Substitutions in a nanobody against a Pseudomonas viridiflava glycosyltransferase family 2 protein

Target sequence: RIEYLHPERPLVSIIITTHDQLAALERCVDSLLSNTSYLNYEVLIVDKASETPEAQAWFAAMGQLGTQKLRIFTLSETGSVATAQNMAAREARGDYLVMLSPHSIIH

Starting nanobody, numbered sequentially along the chain: QVQLVESGGGLVQVGGSLRLSCVVSGSTFSLYLLGWYRQAPGKRREMVADINSVGATEYAGSVKGRFTISRDNAKKTSYLQMNNVKPEDTGVYYCRLLQGRPYWGQGTQVTVSS

The predicted pose of the binder on its target:
Amino acid sequence: RIEYLHPERPLVSIIITTHDQLAALERCVDSLLSNTSYLNYEVLIVDKASETPEAQAWFAAMGQLGTQKLRIFTLSETGSVATAQNMAAREARGDYLVMLSPHSIIH
Amino acid sequence: QVQLVESGGGLVQVGGSLRLSCVVSGSTFSLYLLGWYRQAPGKRREMVADINSVGATEYAGSVKGRFTISRDNAKKTSYLQMNNVKPEDTGVYYCRLLQGRPYWGQGTQVTVSS
Repeated sequence: RIEYLHPERPLVSIIITTHDQLAALERCVDSLLSNTSYLNYEVLIVDKASETPEAQAWFAAMGQLGTQKLRIFTLSETGSVATAQNMAAREARGDYLVMLSPHSIIH
Repeated sequence: QVQLVESGGGLVQVGGSLRLSCVVSGSTFSLYLLGWYRQAPGKRREMVADINSVGATEYAGSVKGRFTISRDNAKKTSYLQMNNVKPEDTGVYYCRLLQGRPYWGQGTQVTVSS
């Protein structure tokens, strides 16, 4: 038997950092979770102290999904993108890291 | 308003089968991440199965090979076929739609009797 995809494919950690960009973030996450056939990934979303009630409610709801495929980290203050990315990278379990803009749409 | 209504729960004997259904209403489109979660008494709610818009599926290790998630986009319905059920499968099963944000059904009880 020949396998065209390796049965134990590497885990990819997709890191998204954001501040109050809820509409873009929703579209990005929807596209990522809904449209990809590659399944060996985790998504780490770092909330850089979003201020709008809608964004805060969204992060609370997503944090309560009870899945390890999507993990939410909330910072108490807005910091640099690099600081948030480095924190998420320390929490990542993947063999590879992907830094993804919340404005990205996966097709 | 998006609403999810689960059905098909009930009493099932160990080794038996049960099919759960979840009808989604109030959505204008059908291509979303659908899933099933369950919660046993005294435990946290856990993922059971997910199916995305292109048909890719994912299962919790404890149910892989026994449970099958499927979807009928024309009926806006998700199904969970539960085969060879075990006592540890007892719990409330929740349908979940992820479309922008998570939407949850009210849950349907599954009880596995020995």

All structures and binding effects described here are computed predictions rather than measurements.

1. Would Val54Gln + Gly100Lys + Pro102Leu disrupt binding to the target? Yes, binding is predicted to weaken. In the starting binder's CDR3, the Gly100 backbone hydrogen-bonds to target Asp30 and Trp58, and Pro102 rests against target Ala61, Met62 and Leu65. Val54 in CDR2 only grazes the target. Larger side chains may unsettle CDR3, but the mutant cannot be placed reliably, and the starting design is kept.

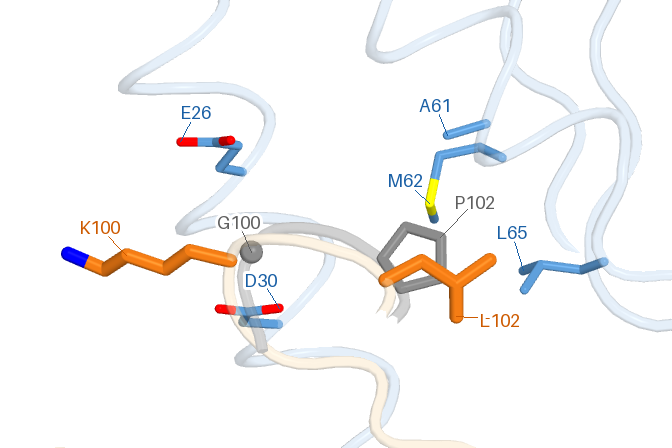
Pro102Leu and Gly100Lys on the earlier pose, with old side chains gray, new ones orange, and target Glu26, Asp30, Ala61, Met62 and Leu65 blue. Each close-up shows one of several predicted models, with close polar atoms joined by dashes; the text goes by what most predictions agree on, which may be fewer bonds.

2. Is Tyr32His + Asn52Thr + Glu58Asp worth synthesizing for tighter binding? Probably not; predicted binding looks unchanged. Binder Asn52 originally contacts target Ser34 and the Thr36 backbone, while binder Glu58 forms a salt bridge with target Lys69. The mutant sits differently: His32 in CDR1 meets target Met62, Thr52 lies against target Ala23, Glu26 and Arg27, and Asp58 makes little contact. The new contacts may offset the lost ones, and the starting design stays.

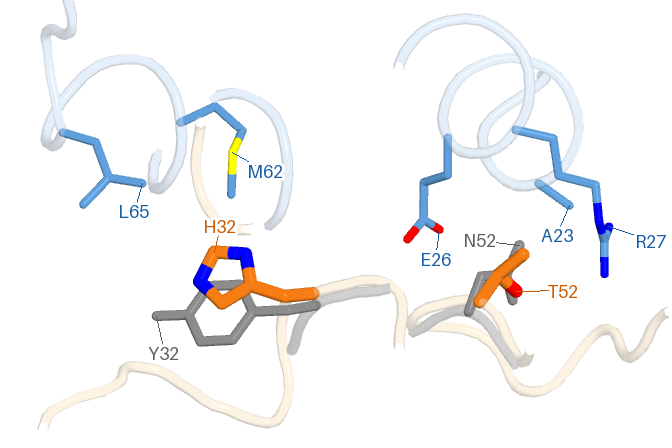
Asn52Thr and Tyr32His near target Ala23, Glu26, Arg27 and Met62, with the old binder overlaid on the new pose.

3. If Leu33Phe + Val54Ile went into the binder, would the complex be more or less stable? More stable, the model predicts. In CDR1, Phe33 keeps the contact with the target's own Leu33 and also reaches target Lys69. In CDR2, Ile54 settles against target Ser37, where valine only brushed the surface. Both larger hydrophobic side chains plausibly fill spare room, though their contributions cannot be separated. This becomes the best design so far.

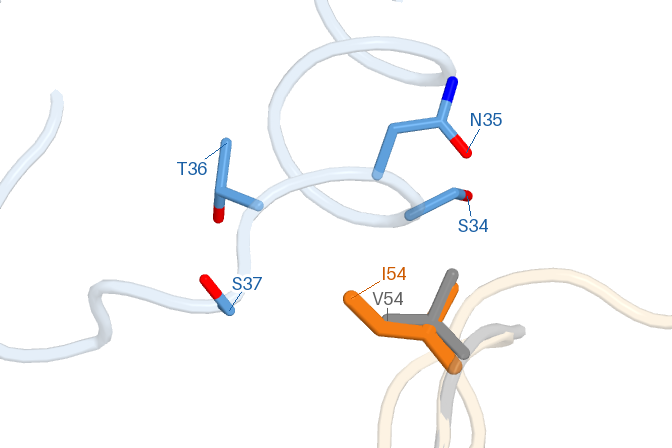
Val54Ile beside target Ser34, Asn35, Thr36 and Ser37.

4. What would Tyr32Phe + Gly100Glu + Pro102Ser do to target engagement? Much weaker engagement is predicted, so the mutant is dropped. Binder Tyr32 and Gly100 both contact target Asp30, and Pro102 covers a hydrophobic patch. No dependable pose emerges, but glutamate could be repelled by target Glu26 and Asp30, and serine lacks proline's rigid, nonpolar ring.

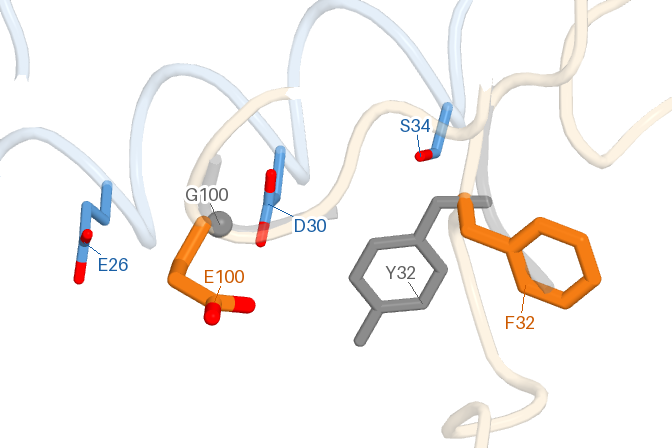
Tyr32Phe and Gly100Glu on the earlier pose, near target Glu26, Asp30 and Ser34.

5. Would Ala56Leu + Leu98Phe + Gln99Lys disrupt binding? Yes, predicted binding is severely disrupted, and none of the three is kept. Beforehand, binder Ala56 touches target Leu39, Leu98 nestles against target Leu33 and Met62, and Gln99 skims target Asp30. Extra bulk at 56 or 98 may crowd these contacts, although the mutant's placement is too uncertain to tell.

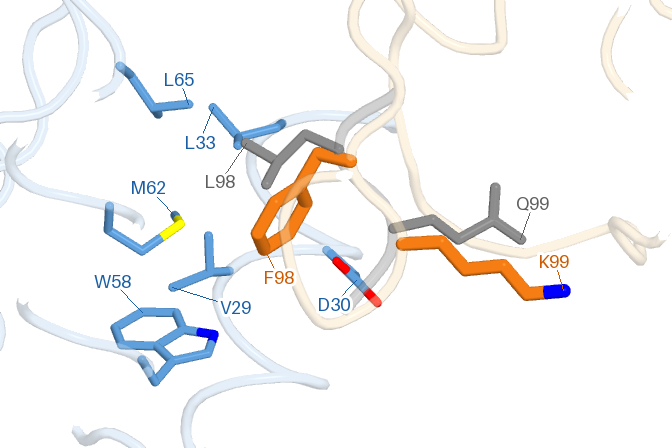
Leu98Phe and Gln99Lys on the earlier pose, near target Asp30, Leu33, Trp58 and Met62.

6. Is Tyr32Leu + Gly100His worth making if the goal is tighter binding? No, it is expected to bind far worse than the best design so far. Both original binder residues meet target Asp30, Tyr32 by packing and Gly100 through its backbone. Losing the aromatic ring at 32 may matter, but without a trustworthy pose neither substitution can be singled out.

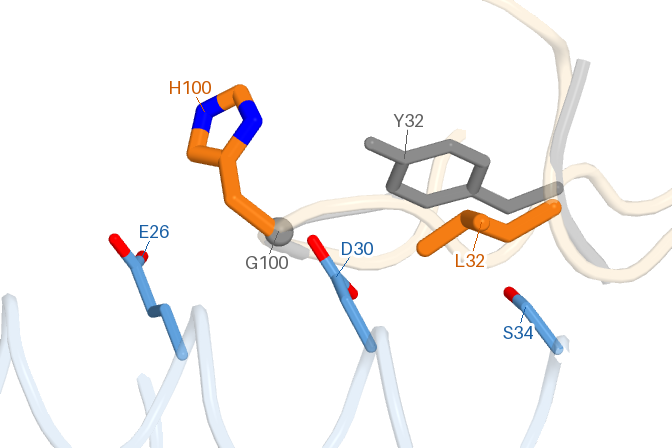
Gly100His and Tyr32Leu on the earlier pose, near target Glu26, Asp30 and Ser34.

7. With Leu98Met + Arg101Val, would the complex be more or less stable? Far less stable in the model, so both are set aside. Binder Met98 contacts target Met62 and Leu65 but gives up leucine's contact with target Leu33. Val101, like the arginine before it, hardly reaches the target, while binder Pro102 loses its hold on target Met62. This suggests that the hydrophobic packing of CDR3 has loosened.

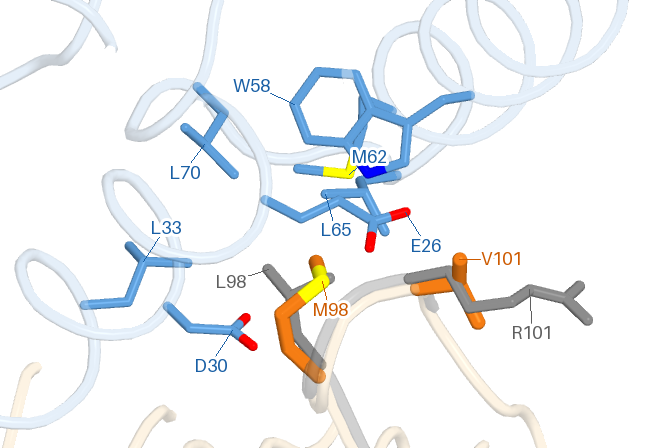
Leu98Met and Arg101Val among target Glu26, Leu33, Trp58, Met62 and Leu65.

8. How would Ser53Val + Leu98Met affect target engagement? It is predicted to fall sharply, and the mutant is discarded. Binder Ser53 hydrogen-bonds to the backbone of target Ser34, which a valine side chain cannot do. Methionine again replaces the branched Leu98 facing target Leu33 and Met62. Either change could hurt, and no reliable structure distinguishes them.

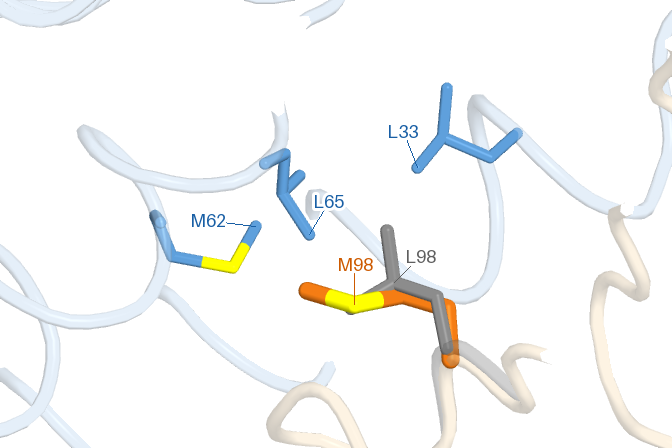
Leu98Met on the earlier pose, facing target Leu33, Met62 and Leu65.

9. Would Phe33Leu + Ile54Leu + Gln99Ile disrupt binding? Yes, computed binding is far poorer than for the best design so far, with no clear pose. The binder gives up the Phe33 ring that reaches target Lys69, reshapes the side chain against target Ser37, and puts a nonpolar residue near target Asp30. Each is a plausible cost.

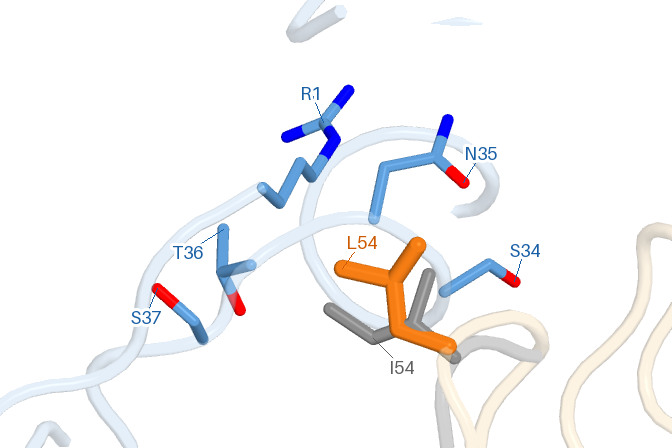
Ile54Leu beside target Ser34, Asn35, Thr36 and Ser37.

10. Does Asn52Ala + Leu98Tyr merit synthesis in a search for tighter binding? No, predicted binding is much worse, so the pair is left behind. Binder Asn52 leans on target Ser34 and hydrogen-bonds to the Thr36 backbone, and alanine has no polar group to offer there. Tyrosine at 98 may be too large or polar for target Leu33 and Met62. The model finds no convincing arrangement to check either idea.

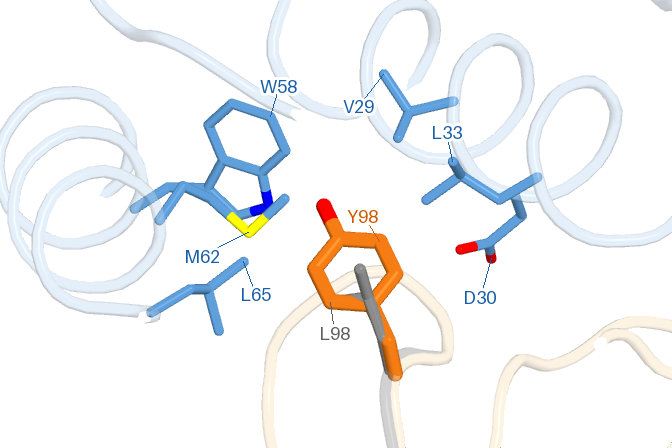
Leu98Tyr on the earlier pose, near target Leu33, Trp58, Met62 and Leu65.

11. If the binder carried Ser53Asn + Pro102Met, would the complex gain or lose stability? It is predicted to lose a great deal, and the best design so far stands. Binder Ser53 bonds to the target Ser34 backbone, and Pro102 fits against target Ala61, Met62 and Leu65. Flexible methionine may fail to hold CDR3 in shape, but the mutant's pose is unresolved and the cause stays open.

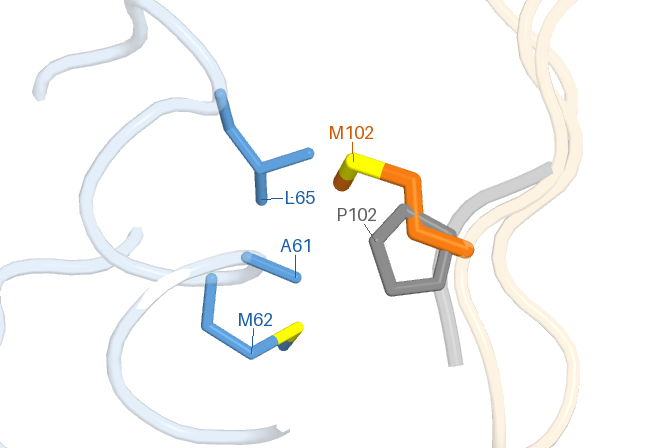
Pro102Met on the earlier pose, beside target Ala61, Met62 and Leu65.

12. What consequence would Ser53Asn + Gln99Arg + Gly100His have for target engagement? Much stronger engagement is predicted, making this the best design so far. Binder Asn53 trades serine's bond to target Ser34 for hydrogen bonds to target Tyr41 and the backbone of Leu33 and Thr36. Arg99 forms a salt bridge with target Asp30, which glutamine only skimmed. His100 lies against target Glu26 and Asp30, keeping the backbone bond to Trp58 but not that to Asp30. As the pose shifts, binder Tyr37 bonds to the target Leu65 backbone and binder Asp50 gains contacts with target Thr67 and Lys69. Binder Tyr37 and Met47 let go of target Gly66, and Asn52 leaves target Ser34. Better polar and charge matching probably explains the gain. Asn53 and His100 each appeared in a much poorer mutant, so their value may depend on the accompanying residues.

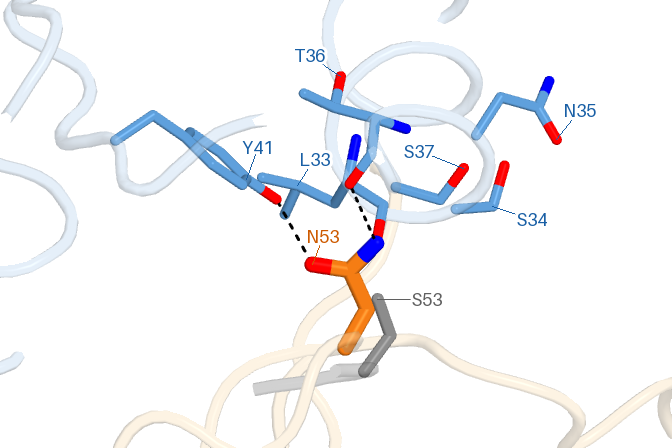
Ser53Asn near target Leu33, Ser34, Thr36 and Tyr41, with the old binder overlaid on the new pose.

13. Would Asp50Glu + Asn52Ser disrupt binding? Yes, modelled binding suffers badly, and neither is adopted. Binder Asp50 hydrogen-bonds to target Thr67 and pairs with the charge of target Lys69, which binder Asn52 also touches. Glutamate keeps the charge but is longer, while serine is shorter than asparagine. Exact reach may therefore matter, though the mutant cannot be positioned with confidence.

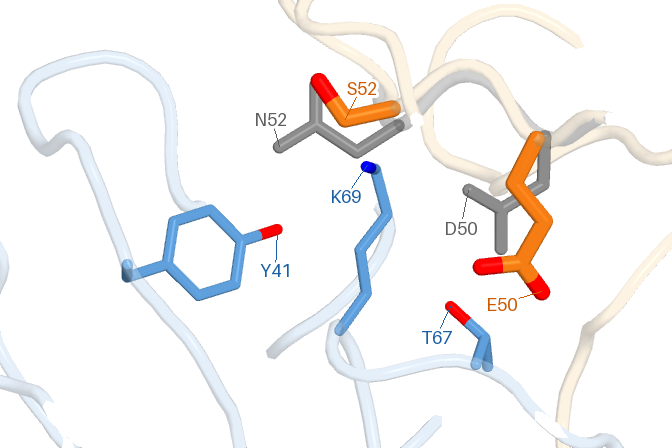
Asp50Glu and Asn52Ser on the earlier pose, near target Tyr41, Thr67 and Lys69.

14. Is Arg99Ile + His100Gly worth synthesizing for higher affinity? No, it is expected to bind far worse, so Arg99 and His100 stay. The mutant has no settled pose, but isoleucine cannot form the salt bridge to target Asp30, and glycine has no side chain to lay against target Glu26 and Asp30. This suggests that the pair matters, without showing which residue matters more.

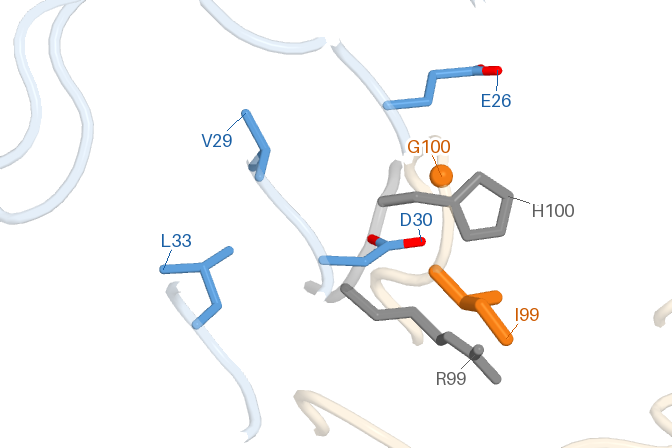
His100Gly and Arg99Ile near target Glu26, Val29, Asp30 and Leu33.

15. Would Leu31Ser + Glu58His + His100Trp make the complex more or less stable? Far less stable by prediction, leaving the best design so far unchanged. Binder Leu31 makes little contact, but Glu58 hydrogen-bonds to target Thr67 and the Gln68 backbone and forms a salt bridge with Lys69. Losing that charge could be costly in this pose, and tryptophan at 100 could crowd target Glu26 and Asp30. The mutant's own contacts remain uncertain.

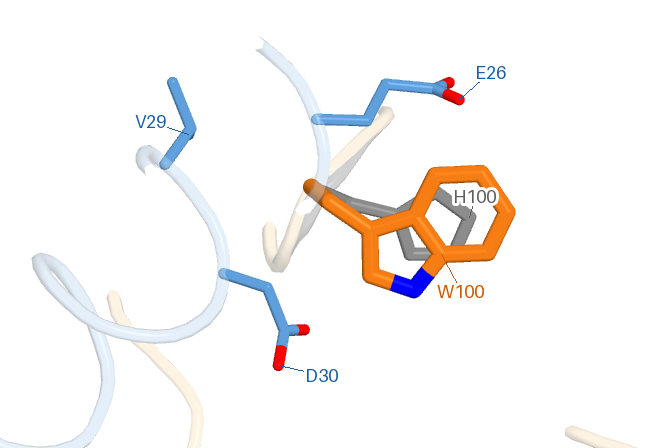
His100Trp on the earlier pose, beside target Glu26, Val29 and Asp30.

16. What would Leu31Ile + Asp50Gly + Leu98Val mean for target engagement? Engagement is computed to be much weaker, and the mutant is not retained. Binder Leu31 is peripheral, but glycine at 50 removes the carboxylate that holds target Thr67 and Lys69. Valine at 98 may be too short to span target Leu33, Met62 and Leu65 as leucine does. With no credible pose, both explanations are tentative.

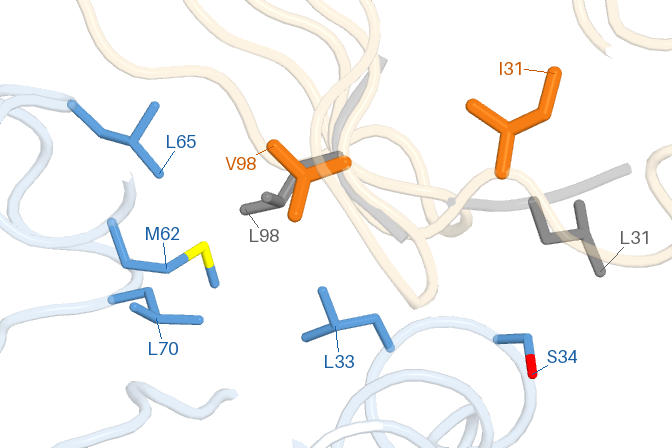
Leu98Val and Leu31Ile on the earlier pose, near target Leu33, Ser34, Met62 and Leu65.

The best design overall is mutant 12, which differs from the start by Leu33Phe + Ser53Asn + Val54Ile + Gln99Arg + Gly100His. Its interface is modelled with confidence, and it is predicted to bind far better than the starting nanobody.

Final sequence: QVQLVESGGGLVQVGGSLRLSCVVSGSTFSLYFLGWYRQAPGKRREMVADINNIGATEYAGSVKGRFTISRDNAKKTSYLQMNNVKPEDTGVYYCRLLRHRPYWGQGTQVTVSS

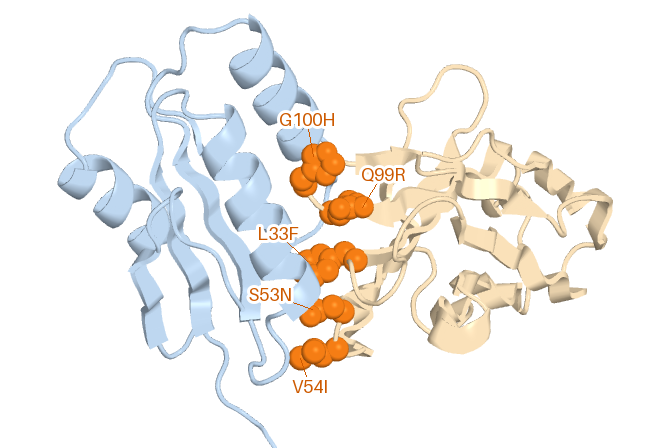
The final complex, with the target pale blue, the binder pale orange and the side chains that differ from the start as orange spheres.

The predictions favor a binder that matches both the hydrophobic and the charged parts of this target. Against target Leu33, Met62 and Leu65, they favor nonpolar packing from the binder's aromatic Phe33 and framework Tyr37, branched Leu98 and rigid Pro102. The acidic target helix bearing Glu26 and Asp30 suits a positive Arg99, with His100 and a hydrogen-bonding Tyr32 alongside. The target loop from Thr67 to Lys69 suits acidic Asp50 and Glu58, supported by Asn52. Binder Asn53 supplies an amide for target Tyr41 and nearby backbone, while Ile54 adds packing at target Ser37.

The predictions argue against replacing binder Leu98 or Pro102, putting isoleucine at 99 or an acid at 100, and disturbing the acidic residues around target Lys69 in the final pose. Every mutant combines substitutions, so these preferences for single positions remain inferences.